Substitutions in a nanobody designed against an Acidithiobacillus DUF4224 protein

The target was a DUF4224 domain-containing protein from Acidithiobacillus.

Target sequence: MQGQTTFITPEETEELTGYVRRPAQTRWLERHGFSFALTRSGRPIVLRAEMERHLLGNGHTITPTEDCPHWDRIA

Starting nanobody and initial template, numbered sequentially: QVQLQESGGGLVQAGGSLRLSCAASGTGFRILAMGWYRQAPGKEREFVAAIIGGSYIEYADSVKGRFTISRDNAKNTVYLQMNSLKPEDTAVYYCAVTARDRRTGSLDYYWGQGTQVTVSS

The predicted pose of the binder on its target:
């Protein structure tokens, strides 16, 4: 069960961020408010739960109102 | 940029089944997660099920064992098979997609228009 590791893999980090190079991955993670650590070689280490929180949880914690974040997303 | 088209809702008696579909279309994005939320009148929207990437699946405890989520990656379509439906499953079901914009790298969150599921006792 490859997807059950505590930390997301380097391949998952590339898919998530869209970048191969570690400095770019790190900047992307910072920009989007992810919590992560760096190895001594500078590789970002992201918990799988943190990825889940951003990809799933952020959307469900926003209480629906008549306000739409994008004018075209609901209509 | 992402457009979502939901289908499959309706009225069904308790114990019955429905299958929801949600197709994502558009260009310039990479889909990172697809799933379903639901909202009953007067209640907050709640998580139902999602697929992250191609294979990692989460379910809400209240639907585990009764609902099955699946995805057709070639069509960017997510399905929710809902079995053993109960009156408390009555809600508007919303397709939810999280995508990365290929140009800017931004994470964007998209919601479908919603489809009504009504389960009569």
């Amino acid at each position: 069960m490859q997807g059950q590791t505590t930390f997301i893999t380097p391949e998952e980090t590339e898919e998530l961020t869209g970048y191969v190079r570690r400095p770019a991955q790190t900047r992307w993670l910072e920009r989007h408010g992810f919590s992560f650590a760096l190895t001594r070689s500078g590789r970002p280490i992201v918990l799988r739960a943190e990825m889940e929180r951003h990809l799933l949880g952020n959307g469900h914690t926003i209480t629906p109102t008549e306000d739409c974040p994008h004018w075209d997303r609901i209509a | 940029q992402v457009q979502l088209q939901e289908s499959g809702g309706g009225l069904v008696q308790a114990g019955g089944s429905l299958r929801l579909s949600c197709a994502a279309s558009g260009t310039g994005f990479r889909i990172l997660a697809m799933g379903w939320y639901r909202q009953a009148p007067g209640k907050e929207r709640e998580f139902v099920a999602a697929i992250i990437g191609g294979s990692y699946i989460e379910y809400a405890d209240s639907v585990k064992g009764r609902f099955t989520i699946s995805r057709d990656n070639a069509k960017n379509t997510v399905y929710l098979q809902m079995n053993s439906l109960k009156p408390e499953d009555t809600a508007v079901y919303y397709c939810a997609v999280t995508a990365r914009d290929r140009r800017t790298g931004s994470l964007d969150y998209y919601w479908g228009q919603g489809t009504q599921v009504t389960v009569s006792s």

All structures were modeled, and the binding effects estimated from them have not been tested experimentally.

In terms of predicted binding, L107I was a step backward from the template. In CDR3, Leu107 had rested against target Trp28, His32, Phe34 and Leu55, with a backbone hydrogen bond to His32. Isoleucine kept only Trp28 and Phe34, the pose shifted, and binder Leu32 left target Glu15. Branching nearer the backbone apparently suited this largely aromatic patch less well.

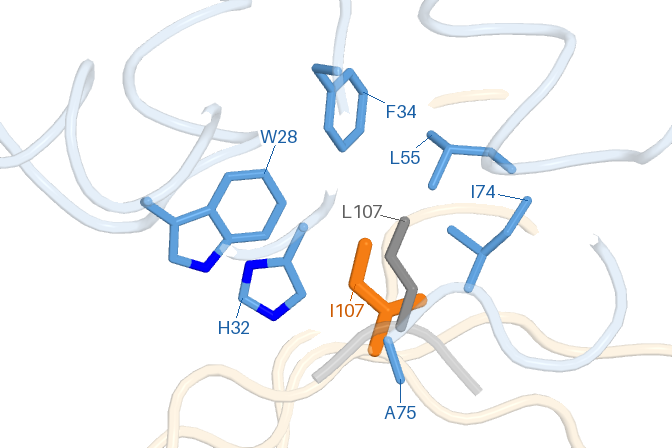
L107I beside target Trp28, His32, Phe34 and Leu55, with the old side chain gray, the new one orange and target residues blue. Each close-up shows one of several predicted models, with close polar atoms joined by dashes; the discussion ignores those that don't recur across predictions.

With R30H and G105R, the modeled interaction was essentially undisturbed, and the template was retained. In a shifted pose, CDR1 residue 30 traded its salt bridge with target Glu15 for a hydrogen bond and packing. Arg105 in CDR3 preserved the backbone hydrogen bond to target Trp28 and added contact with Tyr19.

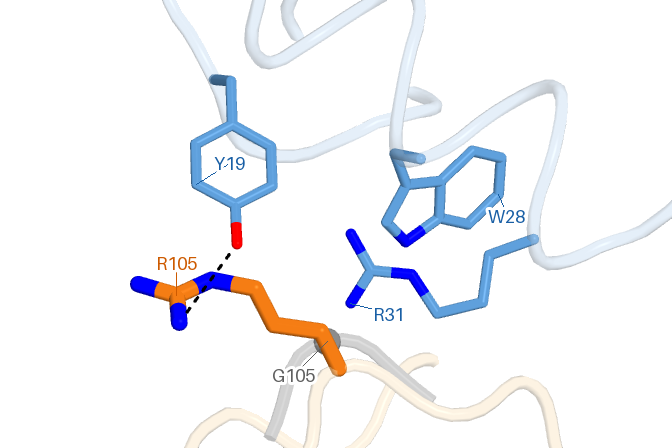
G105R beside target Tyr19, Trp28 and Arg31.

What T98L produced was much weaker predicted binding. Thr98 in CDR3 had touched target Leu55 and hydrogen-bonded to its backbone, whereas the mutant could not be placed reliably. Leucine is larger and lacks the hydroxyl, so crowding or the missing bond may have been responsible.

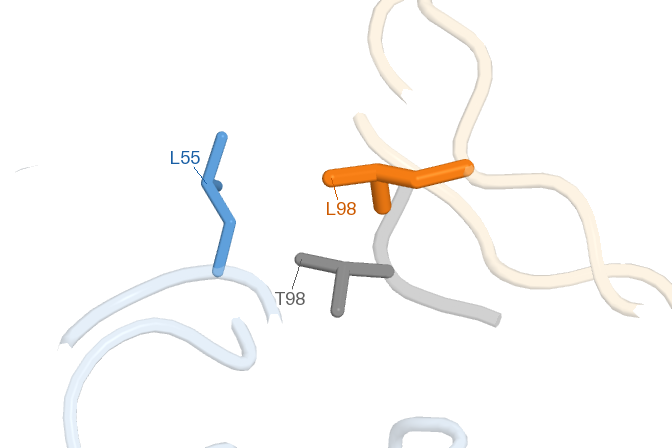
T98L beside target Leu55.

For computed binding, G105I with L107I was a large step backward. No dependable pose remained to show the fate of the Gly105 backbone bond to target Trp28 or the packing of binder Leu107. Since L107I alone had cost less, Ile105 probably added to the damage.

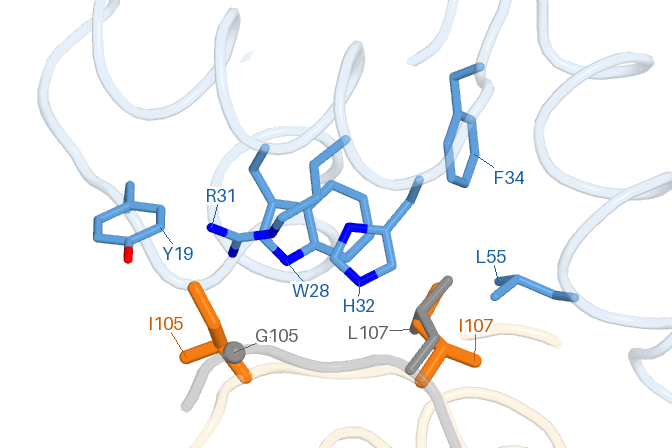
G105I and L107I among target Tyr19, Trp28, His32, Phe34 and Leu55.

G105R alone left the predicted interaction about the same and was not adopted. Arg105 lay against target Tyr19 and made backbone hydrogen bonds to His32 as well as Trp28, but binder Leu32 lost target Glu15 and Leu16, possibly offsetting the gain. The similar result with R30H included suggested that His30 had also been roughly neutral.

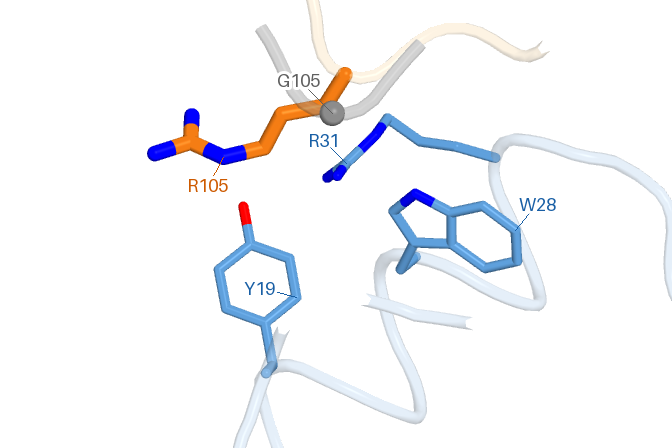
G105R near target Tyr19, Trp28 and Arg31.

What L32M produced in the model was weaker binding. Leu32 in CDR1 had contacted target Glu15, Leu16 and Leu55; methionine held only the two leucines, and the pose moved. A flexible, unbranched chain seemed a poorer fit despite being hydrophobic.

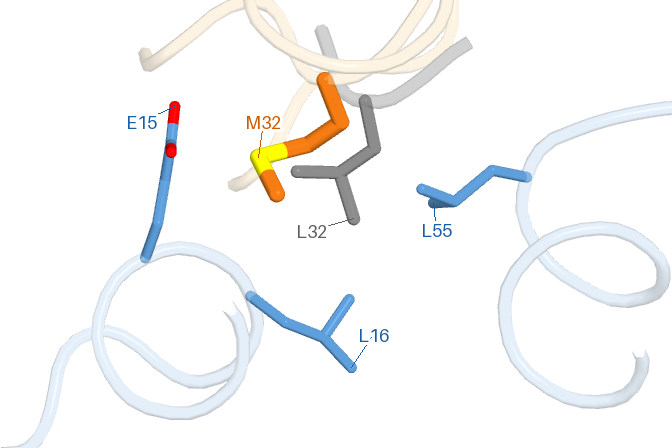
L32M beside target Glu15, Leu16 and Leu55.

In terms of expected binding, Y56V with T98A was a setback. Tyr56 in CDR2 had packed against target Gln4 and Glu52 and hydrogen-bonded to the latter, while valine only grazed these residues and Arg48. Ala98 lost the hydrogen bond and most contact with target Leu55. As the pose shifted, binder Tyr109 gained packing against Leu55 and binder Leu32 left target Glu15. Neither substitution could be blamed individually.

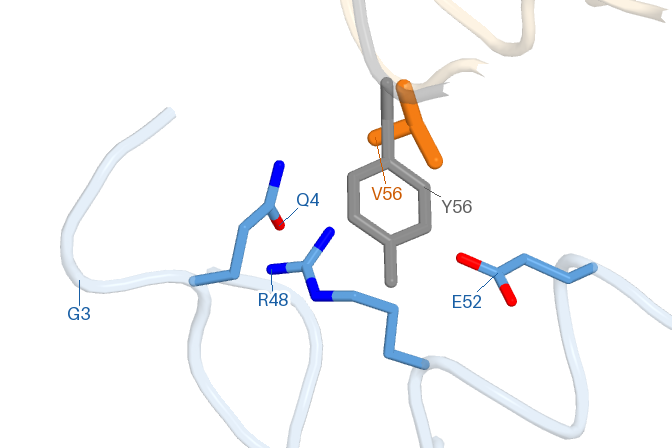
Y56V beside target Gln4, Arg48 and Glu52.

Due to R100V, the predicted interaction was severely undermined. Arg100 in CDR3 had hydrogen-bonded to the backbone of target Glu15 and Leu16 and lain against Thr17, Gly18 and Trp28. The mutant had no reliable pose, plausibly because valine offered neither the reach nor the hydrogen-bond donors for this helix end.

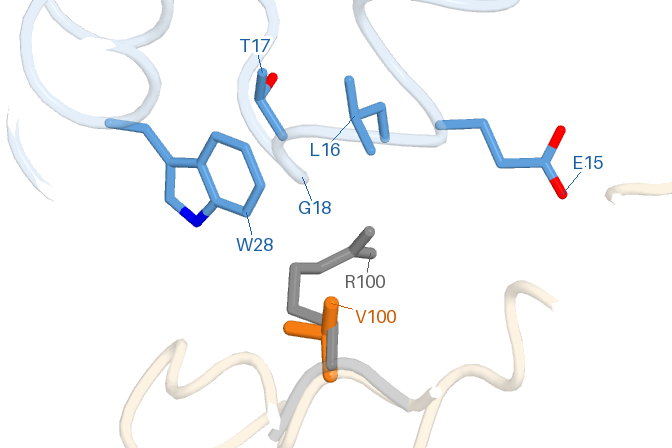
R100V laid onto the template's pose, beside target Glu15, Leu16, Thr17, Gly18 and Trp28.

I52H produced far weaker computed binding, with no trustworthy placement on the target. Ile52 in CDR2 had nestled against target Met51, Glu52 and Leu56. A flat, polar imidazole was probably ill suited to this mostly hydrophobic helix face.

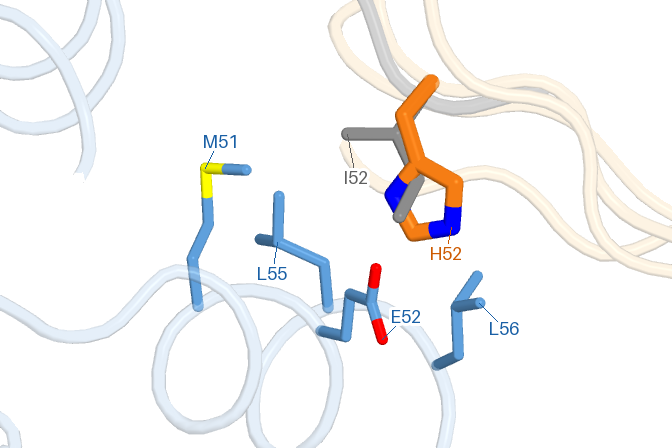
I52H laid onto the template's pose, beside target Met51, Glu52, Leu55 and Leu56.

In predicted binding, L32T was a major step backward, and the mutant's pose was uncertain. Threonine, shorter and more polar than leucine, presumably could not cover target Leu16 and Leu55 as well. Taken with L32M, this suggested that both shape and hydrophobicity mattered here.

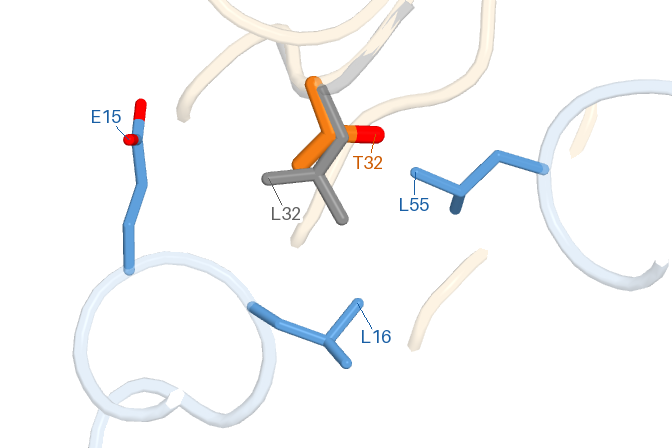
L32T laid onto the template's pose, beside target Glu15, Leu16 and Leu55.

Owing to L107S, the modeled interaction was greatly weakened, leaving no well-defined complex. Serine offered little nonpolar surface to target Trp28, His32, Phe34 and Leu55, which may explain why it fared even worse than isoleucine as a replacement for leucine.

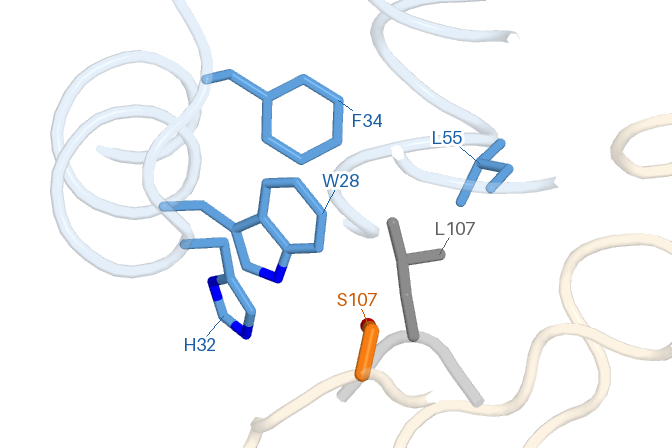
L107S beside target Trp28, His32, Phe34 and Leu55.

What R100M produced was much poorer predicted binding, again without a credible pose. Methionine retained much of arginine's length but could not donate its hydrogen bonds to the backbone of target Glu15 and Leu16. Alongside R100V, this pointed to a need for the charged guanidinium group.

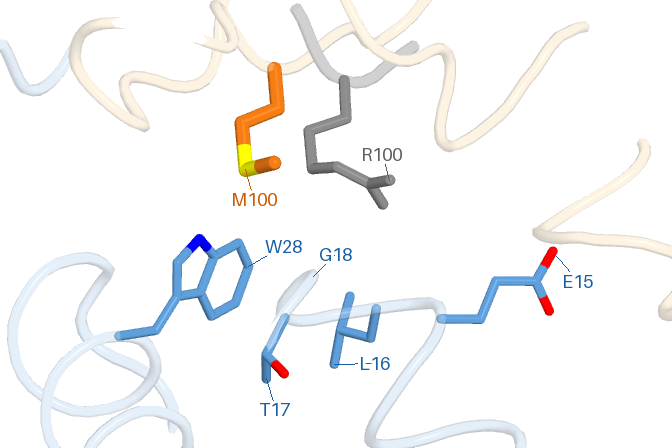
R100M beside target Glu15, Leu16, Thr17, Gly18 and Trp28.

In terms of modeled binding, L32Y with E58Y fell far behind the template. Glu58 in CDR2 had touched target Leu56 and sat near the like charge of Glu52. Tyrosine may have been too bulky at binder position 32, but without a reliable pose or separate mutants the cause remained open.

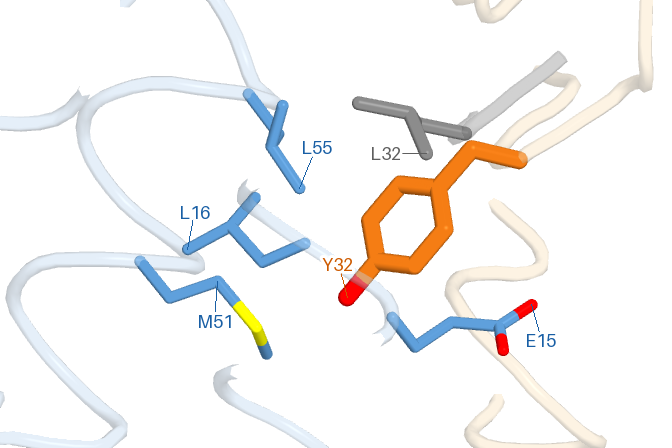
L32Y beside target Glu15, Leu16, Met51 and Leu55.

Due to Y56G, the predicted interaction was reinforced, and this mutant became the template. Glycine gave up the packing and hydrogen bond at target Glu52 and merely brushed Gln4, so the contacts did not explain the gain. The pose shifted, and removing the ring may have let CDR2 settle differently.

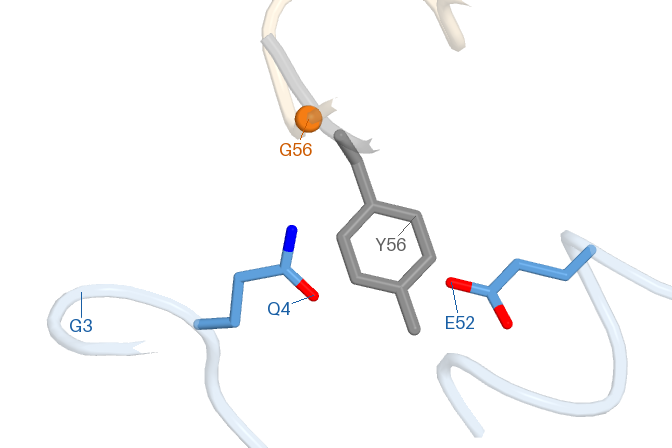
Y56G beside target Gly3, Gln4 and Glu52.

What S55G and Y109H produced was essentially unaltered predicted binding, and neither was kept. In CDR2, residue 55 lost faint contacts with target Gln4, Glu12, Arg48 and Met51. In CDR3, residue 109 went from skimming target His60 to skimming His54 and Leu55 as the pose moved. Both positions apparently contributed little in this template.

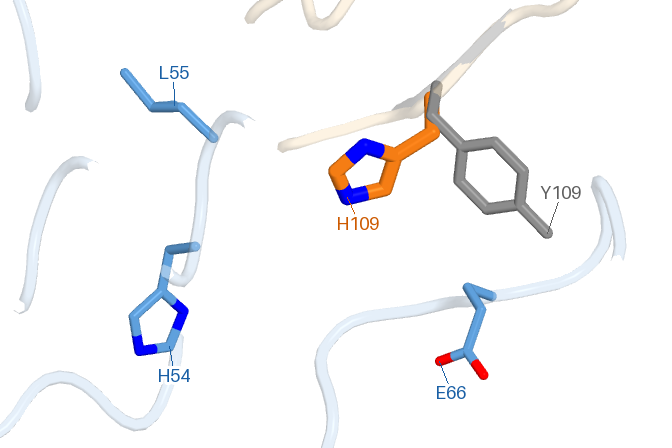
Y109H beside target His54, Leu55 and Glu66, with the old binder laid onto the new pose.

In terms of computed binding, G53L was an improvement and joined Y56G in the template. Gly53 in CDR2 had made no consistent contact, whereas leucine reached target Glu12, Glu15 and Met51. Covering the methionine and the nonpolar stems of the glutamates probably outweighed the lost contact between binder Leu32 and target Glu15.

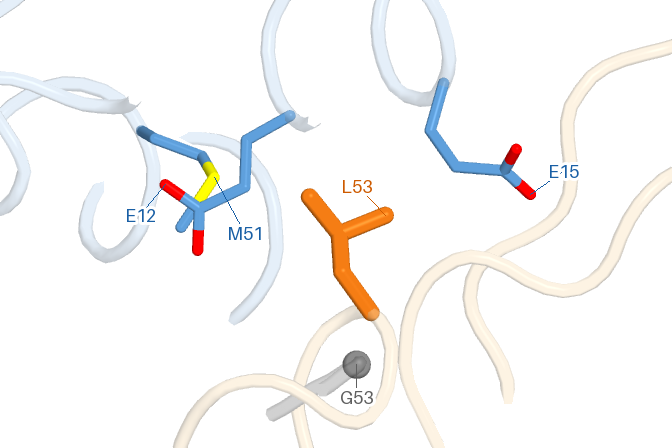
G53L beside target Glu12, Glu15 and Met51.

Through E58R and G105H, the modeled interaction was strengthened, and both were carried forward. Arg58 replaced a like-charge pairing with a salt bridge to target Glu52. His105 kept the backbone bond to target Trp28, met Gly18 and Tyr19, and hydrogen-bonded to the Thr17 backbone, which Arg105 had not done. Either substitution could have supplied the gain.

The pose also shifted: binder Ile52 exchanged target Met51 for Leu55, and binder Leu53 exchanged target Glu12 for Leu16. Binder Ser55 gained a hydrogen bond to target Arg48, while binder Arg100 left target Trp28.

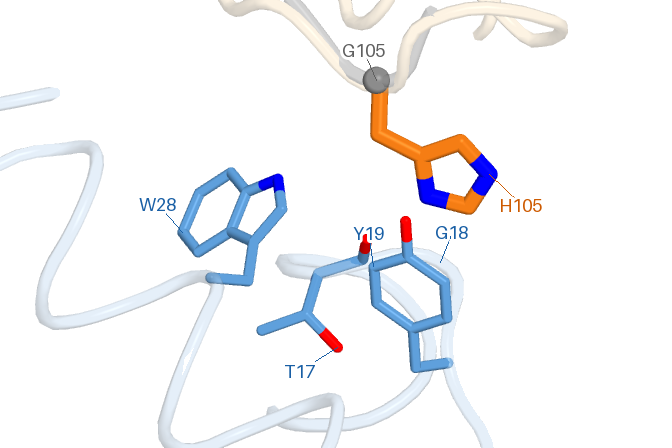
G105H beside target Thr17, Gly18, Tyr19 and Trp28.

What L32E and H105L produced was far weaker predicted binding, with no dependable pose. Glutamate introduced a charge where Leu32 had met target Leu16 and Leu55, and Leu105 could not reproduce histidine's bond to the target Thr17 backbone. Both were plausible costs, but their shares were unresolved.

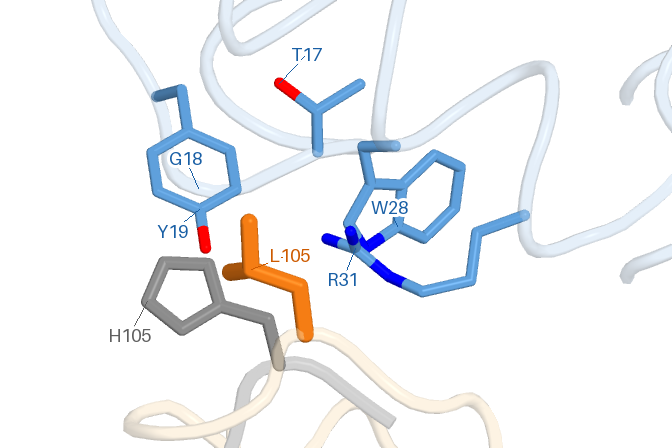
H105L laid onto the template's pose, beside target Thr17, Gly18, Tyr19 and Trp28.

The best design overall carried G53L, Y56G, E58R and G105H. Its interface was modeled with confidence, and it was predicted to bind far better than the starting nanobody.

Final sequence: QVQLQESGGGLVQAGGSLRLSCAASGTGFRILAMGWYRQAPGKEREFVAAIILGSGIRYADSVKGRFTISRDNAKNTVYLQMNSLKPEDTAVYYCAVTARDRRTHSLDYYWGQGTQVTVSS

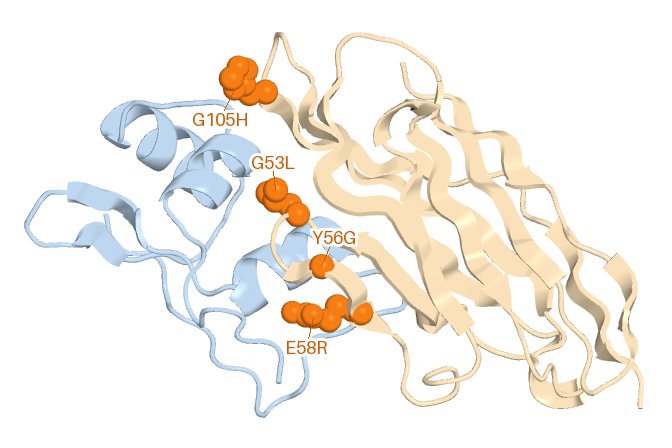
The whole final complex, with the target pale blue, the binder pale orange and side chains that differ from the start as orange spheres.

Overall, the predictions favored a binder with closely fitted aliphatic side chains: Leu32 against target Leu16 and Leu55, Ile52 against target Leu55 and Leu56, Leu53 against target Leu16 and Met51, and Leu107 against target Trp28, His32 and Phe34. Around these, they favored side chains able to hydrogen-bond to the target backbone, notably Thr98 and Arg100. Glycine was preferred to tyrosine at binder position 56. Arg58, opposite target Glu52, and His105, beside target Thr17, were favored as a pair, while binder positions 30, 55 and 109 appeared to tolerate the substitutions tried. The models argued against reshaping Leu32 or Leu107, placing polar residues at binder positions 32, 52 or 107, and replacing Thr98 or Arg100 with nonpolar side chains.